Shaping a helical minibinder against a bacterial peptidoglycan-associated protein

Let's begin with a tyrosine. It sits on a loop of our target, a bacterial peptidoglycan-associated protein, offering both an aromatic ring and a hydroxyl group, with a helix and a few strands nearby. Our binder is a helical miniprotein of 76 residues. Every structure and outcome here is a computer prediction, untested in the laboratory.

Here is the target: MASCAKKKIYSDASGTQASDDAARAERARQDALAKQRGFDEQRLKDQAAGRGGAGGGLDSGQSATRSSFVSEDVYFEFDSAVLIPEAREVLKRKAEWMRSNPNVSVIVEGHTDDRGTVAYNIALGERRSESAMSFLVDLGIPASRLTSVSYGKEKPVDPGHNEAAWAKNRRVHFEIKK

And here is the starting binder: QTDKEREERREKLAQLYLKILRILEKNKGGKKLTEEDKKAFEEILAEYLDTKDDQDKAEFESMKRLARRAYDFFNS

Co-folded model of the target and the binder:
Amino acid sequence: MASCAKKKIYSDASGTQASDDAARAERARQDALAKQRGFDEQRLKDQAAGRGGAGGGLDSGQSATRSSFVSEDVYFEFDSAVLIPEAREVLKRKAEWMRSNPNVSVIVEGHTDDRGTVAYNIALGERRSESAMSFLVDLGIPASRLTSVSYGKEKPVDPGHNEAAWAKNRRVHFEIKK
Amino acid sequence: QTDKEREERREKLAQLYLKILRILEKNKGGKKLTEEDKKAFEEILAEYLDTKDDQDKAEFESMKRLARRAYDFFNS
């Protein structure tokens, strides 16, 4: 599973094997995970309260209109593509809307915070978009209605270099395909 | 090849992928892509995504898959 592009520390070794880069990436990932736990718990509490980095504040099970579909993002913990419970609830609402709107196809966009290389974050964004897309398929949405792309760190919601900004950027965003 | 050369190639492929996405965003916004844009896109894919470098196989394959998906989206 561990991709050489996942590491937050740029490889500067020469003449070594890709396994050395993977080992460095894994250690950096584990150090970052130990650091992020408190921040992610606060963001989840903010989502439950309908504030913070939750995309648009429509987590209360309100109407899944076209506008709320586009505005409600799916959020992730640092360096992770695992769907947390809040993310799965958002995706259930999106699947429900898509079933009620059978002619709509969507683009599932993966996004990351700004830590790490461009290549690393493109890969992480792809894993995030694929996790969300796979869950929608499991909920019965045909794969032909879903297109996965990754922007990595190139389209931040908040360009700040701090946890508040990073939490908003670790997301999957949905666009309706014309 | 050295680790530095592999990292530089990896980053070059990432930048190429982002260039492809910028071209596709023009189309998503309703702007038409020129035939020159389409040809440049195809030449970039042919030159960079057929590389046989198995030392970074997972990452290169991920980026090649993303670029091909973007290409297919454009030509669908």

That tyrosine is the target's Tyr151. From the binder's first helix, Leu21 rests against it and Glu25 hydrogen bonds to it. Earlier in the same helix, Arg10, Glu11 and Ala14 meet the target's Thr117, Val118 and Ala119. The binder's third helix brings Arg65 and Arg69 to an acidic patch, the target's Glu126 and Glu130. We compare each variant with the best design so far, which I'll call the parent.

We start with E11L and L21N, both in the first helix, and the pair is expected to hurt. In the parent, Glu11 hydrogen bonds to the target's Thr117 and the backbone of Ala119, while Leu21 covers Tyr151. Leucine cannot make those bonds, and asparagine is a poor partner for a ring face. The variant has no reliable placement on the target, and either mutation could be responsible.

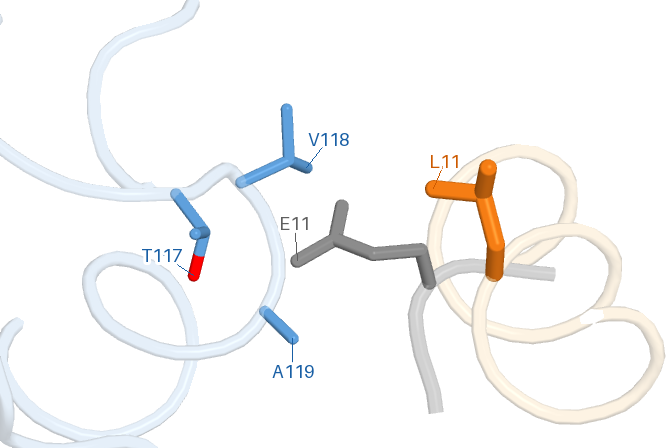
E11L in the variant overlaid on the parent's pose, near target Thr117, Val118 and Ala119, with the old side chain gray, the new one orange and target residues blue. The close-ups each come from a single predicted structure, whose polar contacts are dashed; the discussion ignores those that don't recur across predictions.

With E59L, in the third helix, the modelled interaction gets stronger. The glutamate only grazes the target's Ser3 and Tyr120, whereas leucine settles against Ala119 and Ile122. Those are nonpolar side chains, so a hydrocarbon plausibly suits them better than a charge. The binder also shifts, bringing its Ser62 against the target's Glu126 and costing Arg69 its salt bridge to Glu130. This variant becomes the parent.

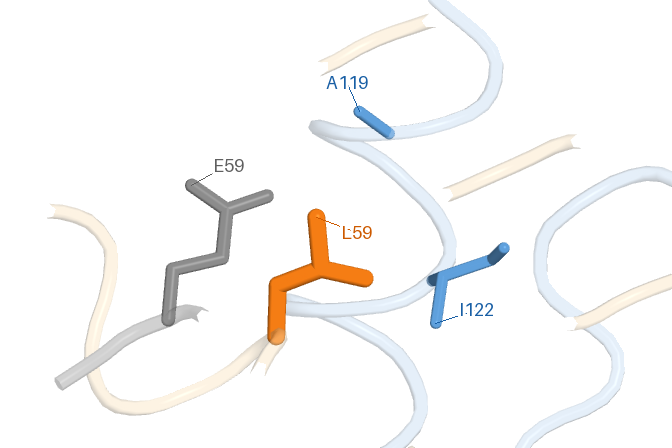
E59L beside target Ala119 and Ile122, with the old binder overlaid on the new pose.

R65Y, in the same helix, is predicted to destabilize the complex. The arginine forms salt bridges with the target's Glu126 and Glu130; the tyrosine instead lies against Thr147 and Val149, and the binder moves. The new packing apparently cannot repay the lost charge pairing.

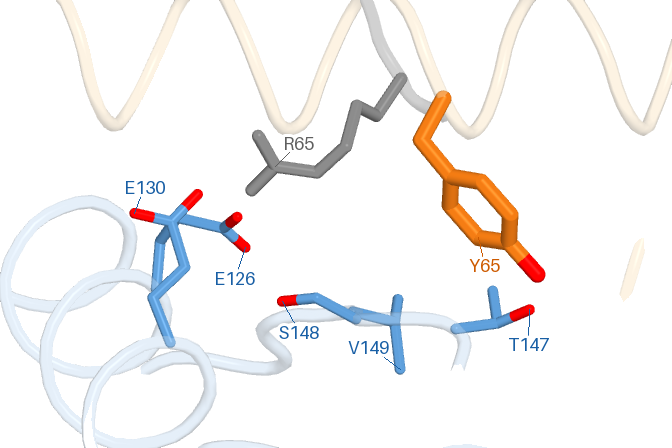
R65Y with target Glu126, Glu130, Thr147, Ser148 and Val149.

Next come E7I and E11D in the first helix, which together are predicted to diminish binding sharply. Glu7 merely brushes the target's Thr117, but Glu11 both packs and hydrogen bonds at Thr117 and Ala119. The variant cannot be placed with confidence. Aspartate keeps the charge and may simply be too short, although we cannot separate its effect from the isoleucine's.

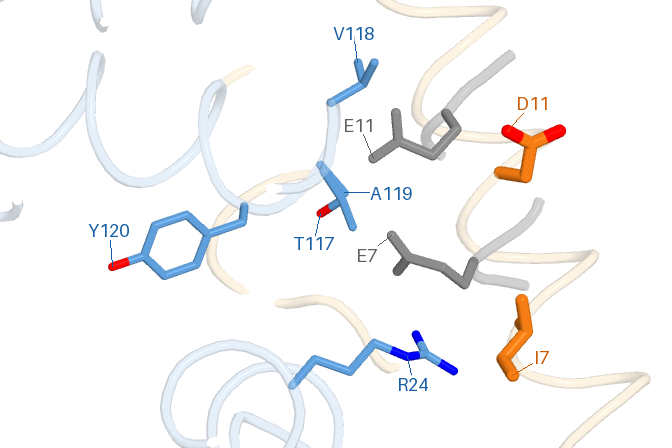
E7I and E11D with target Arg24, Thr117, Val118, Ala119 and Tyr120.

K28R, in the loop after the first helix, leaves predicted binding about level. The lysine pairs with the target's Glu109, hydrogen bonds to Tyr151 and leans on Glu175. Arginine only skims Ile107, Tyr151 and Glu175, so the lysine's specific contacts seem to count for little. The parent stays.

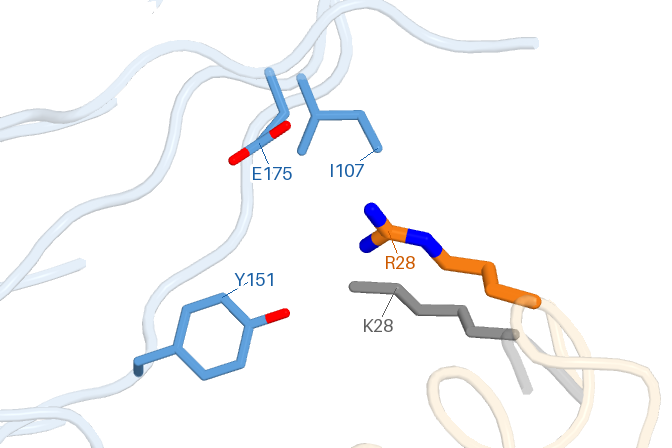
K28R near target Ile107, Tyr151 and Glu175, with the old binder overlaid on the new pose.

Back in the first helix, R10S is predicted to boost binding greatly. The arginine lies against the target's Ala119, which serine hardly reaches. The binder repositions, and its second helix engages the target's N-terminal helix: Leu45 meets Ala5, and Tyr48 packs and hydrogen bonds with Lys8. Perhaps the bulky arginine was obstructing this arrangement. We carry the serine forward.

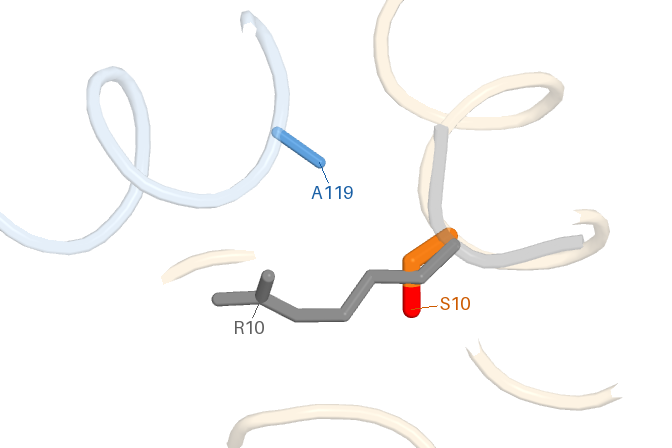
R10S beside target Ala119, with the old binder overlaid on the new pose.

D54P, in the loop before the third helix, is expected to hurt badly. Neither residue keeps a contact with the target. Yet the binder shifts, and although its Leu59 gains packing on the target's Ala119, the Leu45 contact and Tyr48 hydrogen bond disappear. Proline restricts the backbone, so it may change how this loop positions the helices.

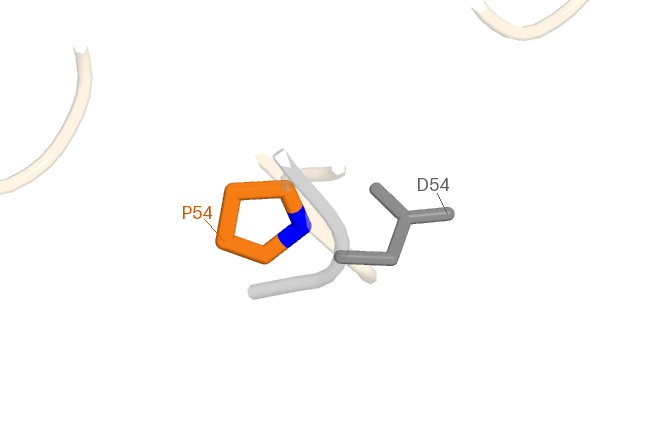
D54P, with the old binder overlaid on the new pose and no target residue near enough to show.

S62A, in the third helix, is predicted to stabilize the complex. The serine packs against the target's Glu126 and hydrogen bonds to it; alanine keeps only the packing. Why would giving up a hydrogen bond help? One possibility is that alanine favors a helix and has no hydroxyl to strip of water. This is our new parent.

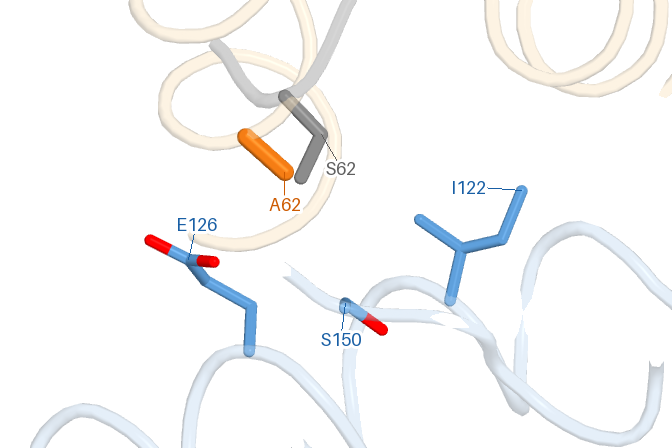
S62A with target Ile122, Glu126 and Ser150.

Further along that helix, R68S makes the modelled interaction weaker. The arginine lies against the target's Tyr10, and serine holds no contact. As the binder shifts, its Leu49 leaves the target's Lys8 and its Tyr71 leaves Ile9. The arginine may help hold the target's N-terminal helix against the binder.

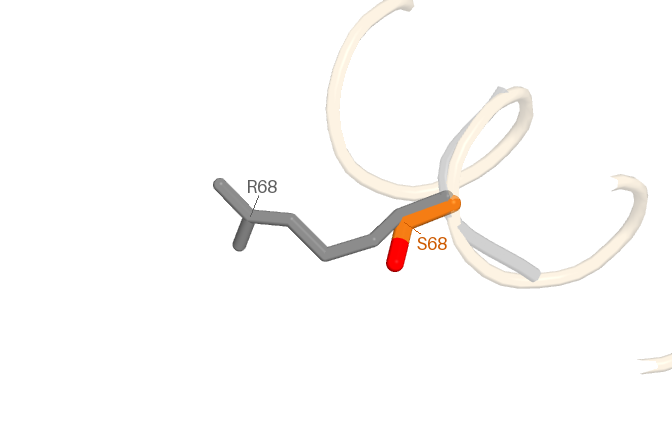
R68S, with the old binder overlaid on the new pose and no target residue near enough to show.

Combining E11D with R68K gives a variant that is inferior by the score. Aspartate loses Glu11's hydrogen bonds to the target's Thr117 and Ala119, and lysine fails to retain Arg68's contact with Tyr10. The binder's Leu49 and Tyr71 again lose their partners. Both mutations preserve charge, which suggests that reach and shape matter, though we cannot divide the blame.

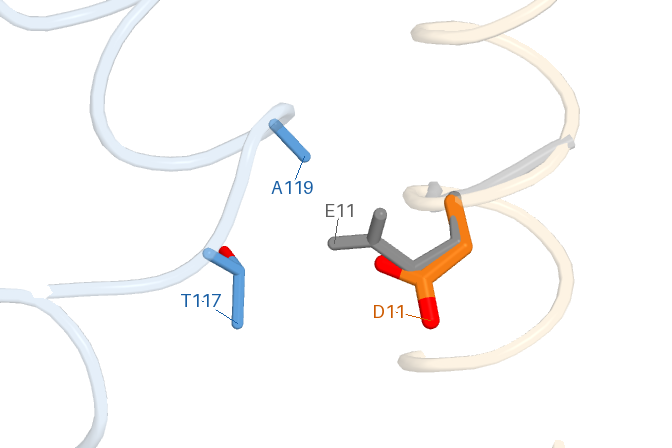
E11D near target Thr117 and Ala119, with the old binder overlaid on the new pose.

Now take Q55L, in the loop before the third helix, with F73I, near that helix's end. Together they are expected to help. Neither position has a lasting target contact before or after. Elsewhere, the binder's Lys28 gains a salt bridge to the target's Glu175 and Leu59 packs on Ala119, while Leu18 leaves Ile122. Any benefit looks indirect and cannot be assigned to one mutation. Both go into the parent.

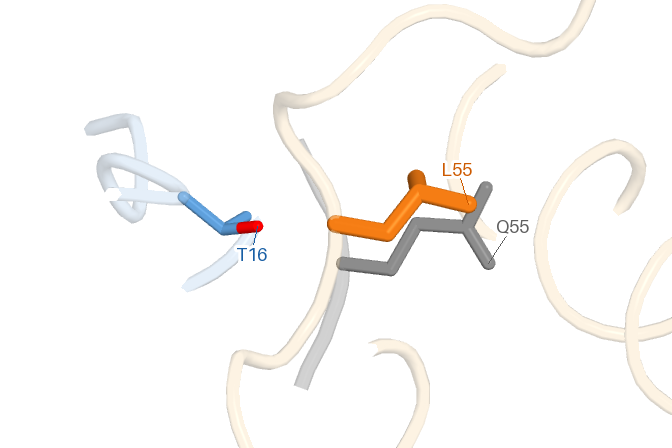
Q55L with target Thr16.

When R22F, in the first helix, joins D54P, the modelled interaction weakens. Arg22 has no regular partner, and phenylalanine just grazes the target's Glu154. Position 54 still makes no contact, but the binder shifts, losing the packing of Glu11 on the target's Thr117 and Leu59 on Ala119. Given its earlier result, I suspect the proline.

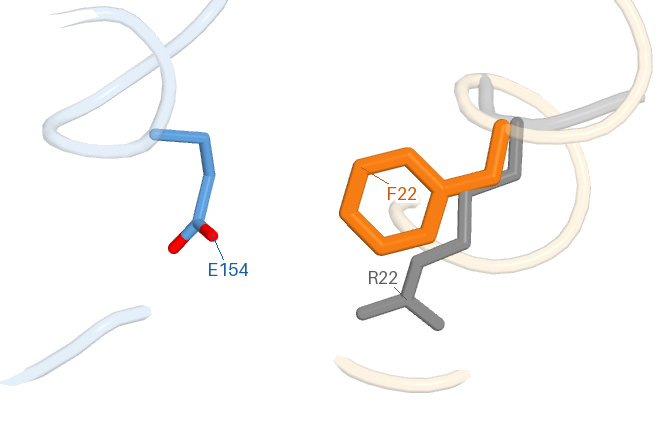
R22F with target Glu154.

Pairing R22F with the loop mutation D53Y is predicted to diminish binding. The phenylalanine again skims the target's Glu154, and position 53 stays out of contact. The binder's Asp54 now approaches the target's Asp20, and those like charges may repel enough to outweigh new packing by Leu18 and Arg68.

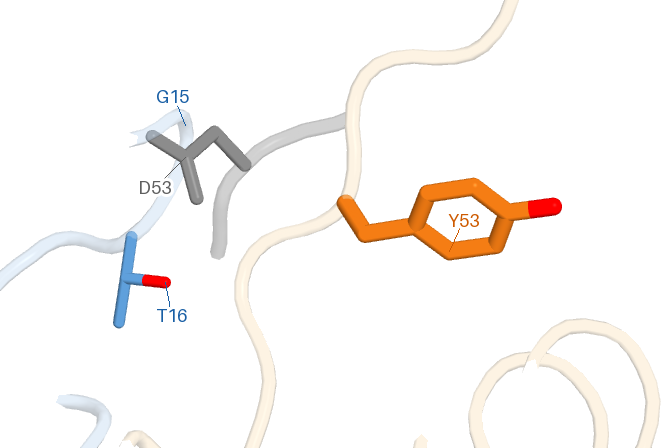
D53Y with target Gly15 and Thr16.

D54P alone, on this parent, is predicted to destabilize the complex severely. With no direct contact for either residue, the binder moves and its Arg65 comes off the target's Ser148. That small loss hardly explains the size of the effect, and loop geometry remains the likelier cause.

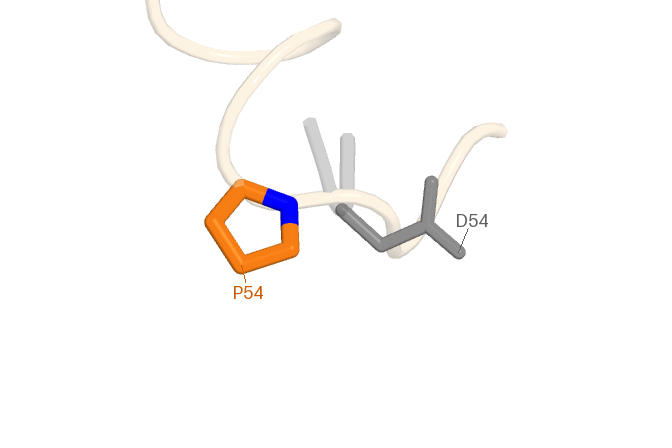
D54P, with the old binder overlaid on the new pose and no target residue within drawing range.

R22F alone makes essentially no difference to predicted binding. The ring replaces an unengaged arginine and only brushes the target's Glu154, while the binder's Leu18 regains Ile122. This points to D54P and D53Y as the likely liabilities in those pairs. We keep the parent.

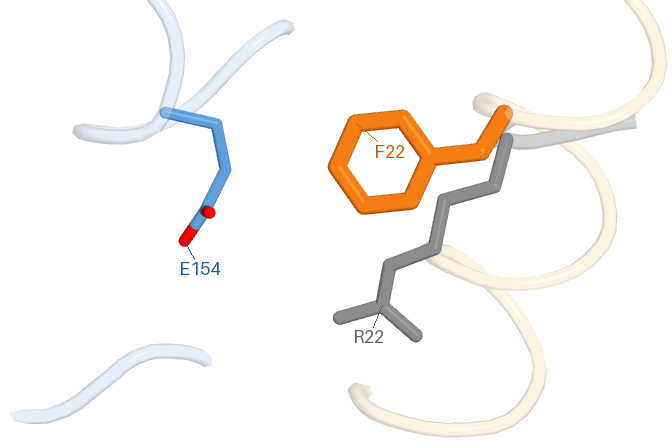
R22F alongside target Glu154.

The best design therefore carries R10S, Q55L, E59L, S62A and F73I. It has a confidently modelled interface and is far superior to the start by the score.

Its sequence is: QTDKEREERSEKLAQLYLKILRILEKNKGGKKLTEEDKKAFEEILAEYLDTKDDLDKALFEAMKRLARRAYDIFNS

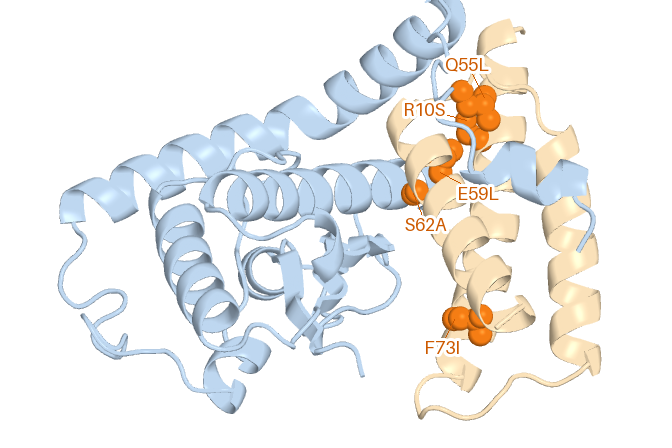
The final complex, target pale blue and binder pale orange, with side chains that differ from the start as orange spheres.

So what does this target want? The predictions favor a long acidic side chain at binder position 11, bonding to the target's Thr117 and Ala119, and leucine at 59 against Ala119 and Ile122. They favor small residues, serine at 10 and alanine at 62, along with arginine at 65 for the target's Glu126 and Glu130 and arginine at 68 for its Tyr10. The modelled interface also rests on contacts never tested singly: the binder's Ala14, Tyr17 and Leu18 around the target's Val118 and Ile122, Leu21 and Glu25 at Tyr151, and Leu45, Leu49 and Tyr71 along the target's N-terminal helix. Leucine at 55 and isoleucine at 73 are favored as a pair, while positions 22 and 28 tolerate the replacements tried. The predictions argue against trading Arg65 for tyrosine or shortening Arg68, probably against altering Glu11 or putting tyrosine at 53, and most consistently against proline at 54, even though that position has no steady contact with the target.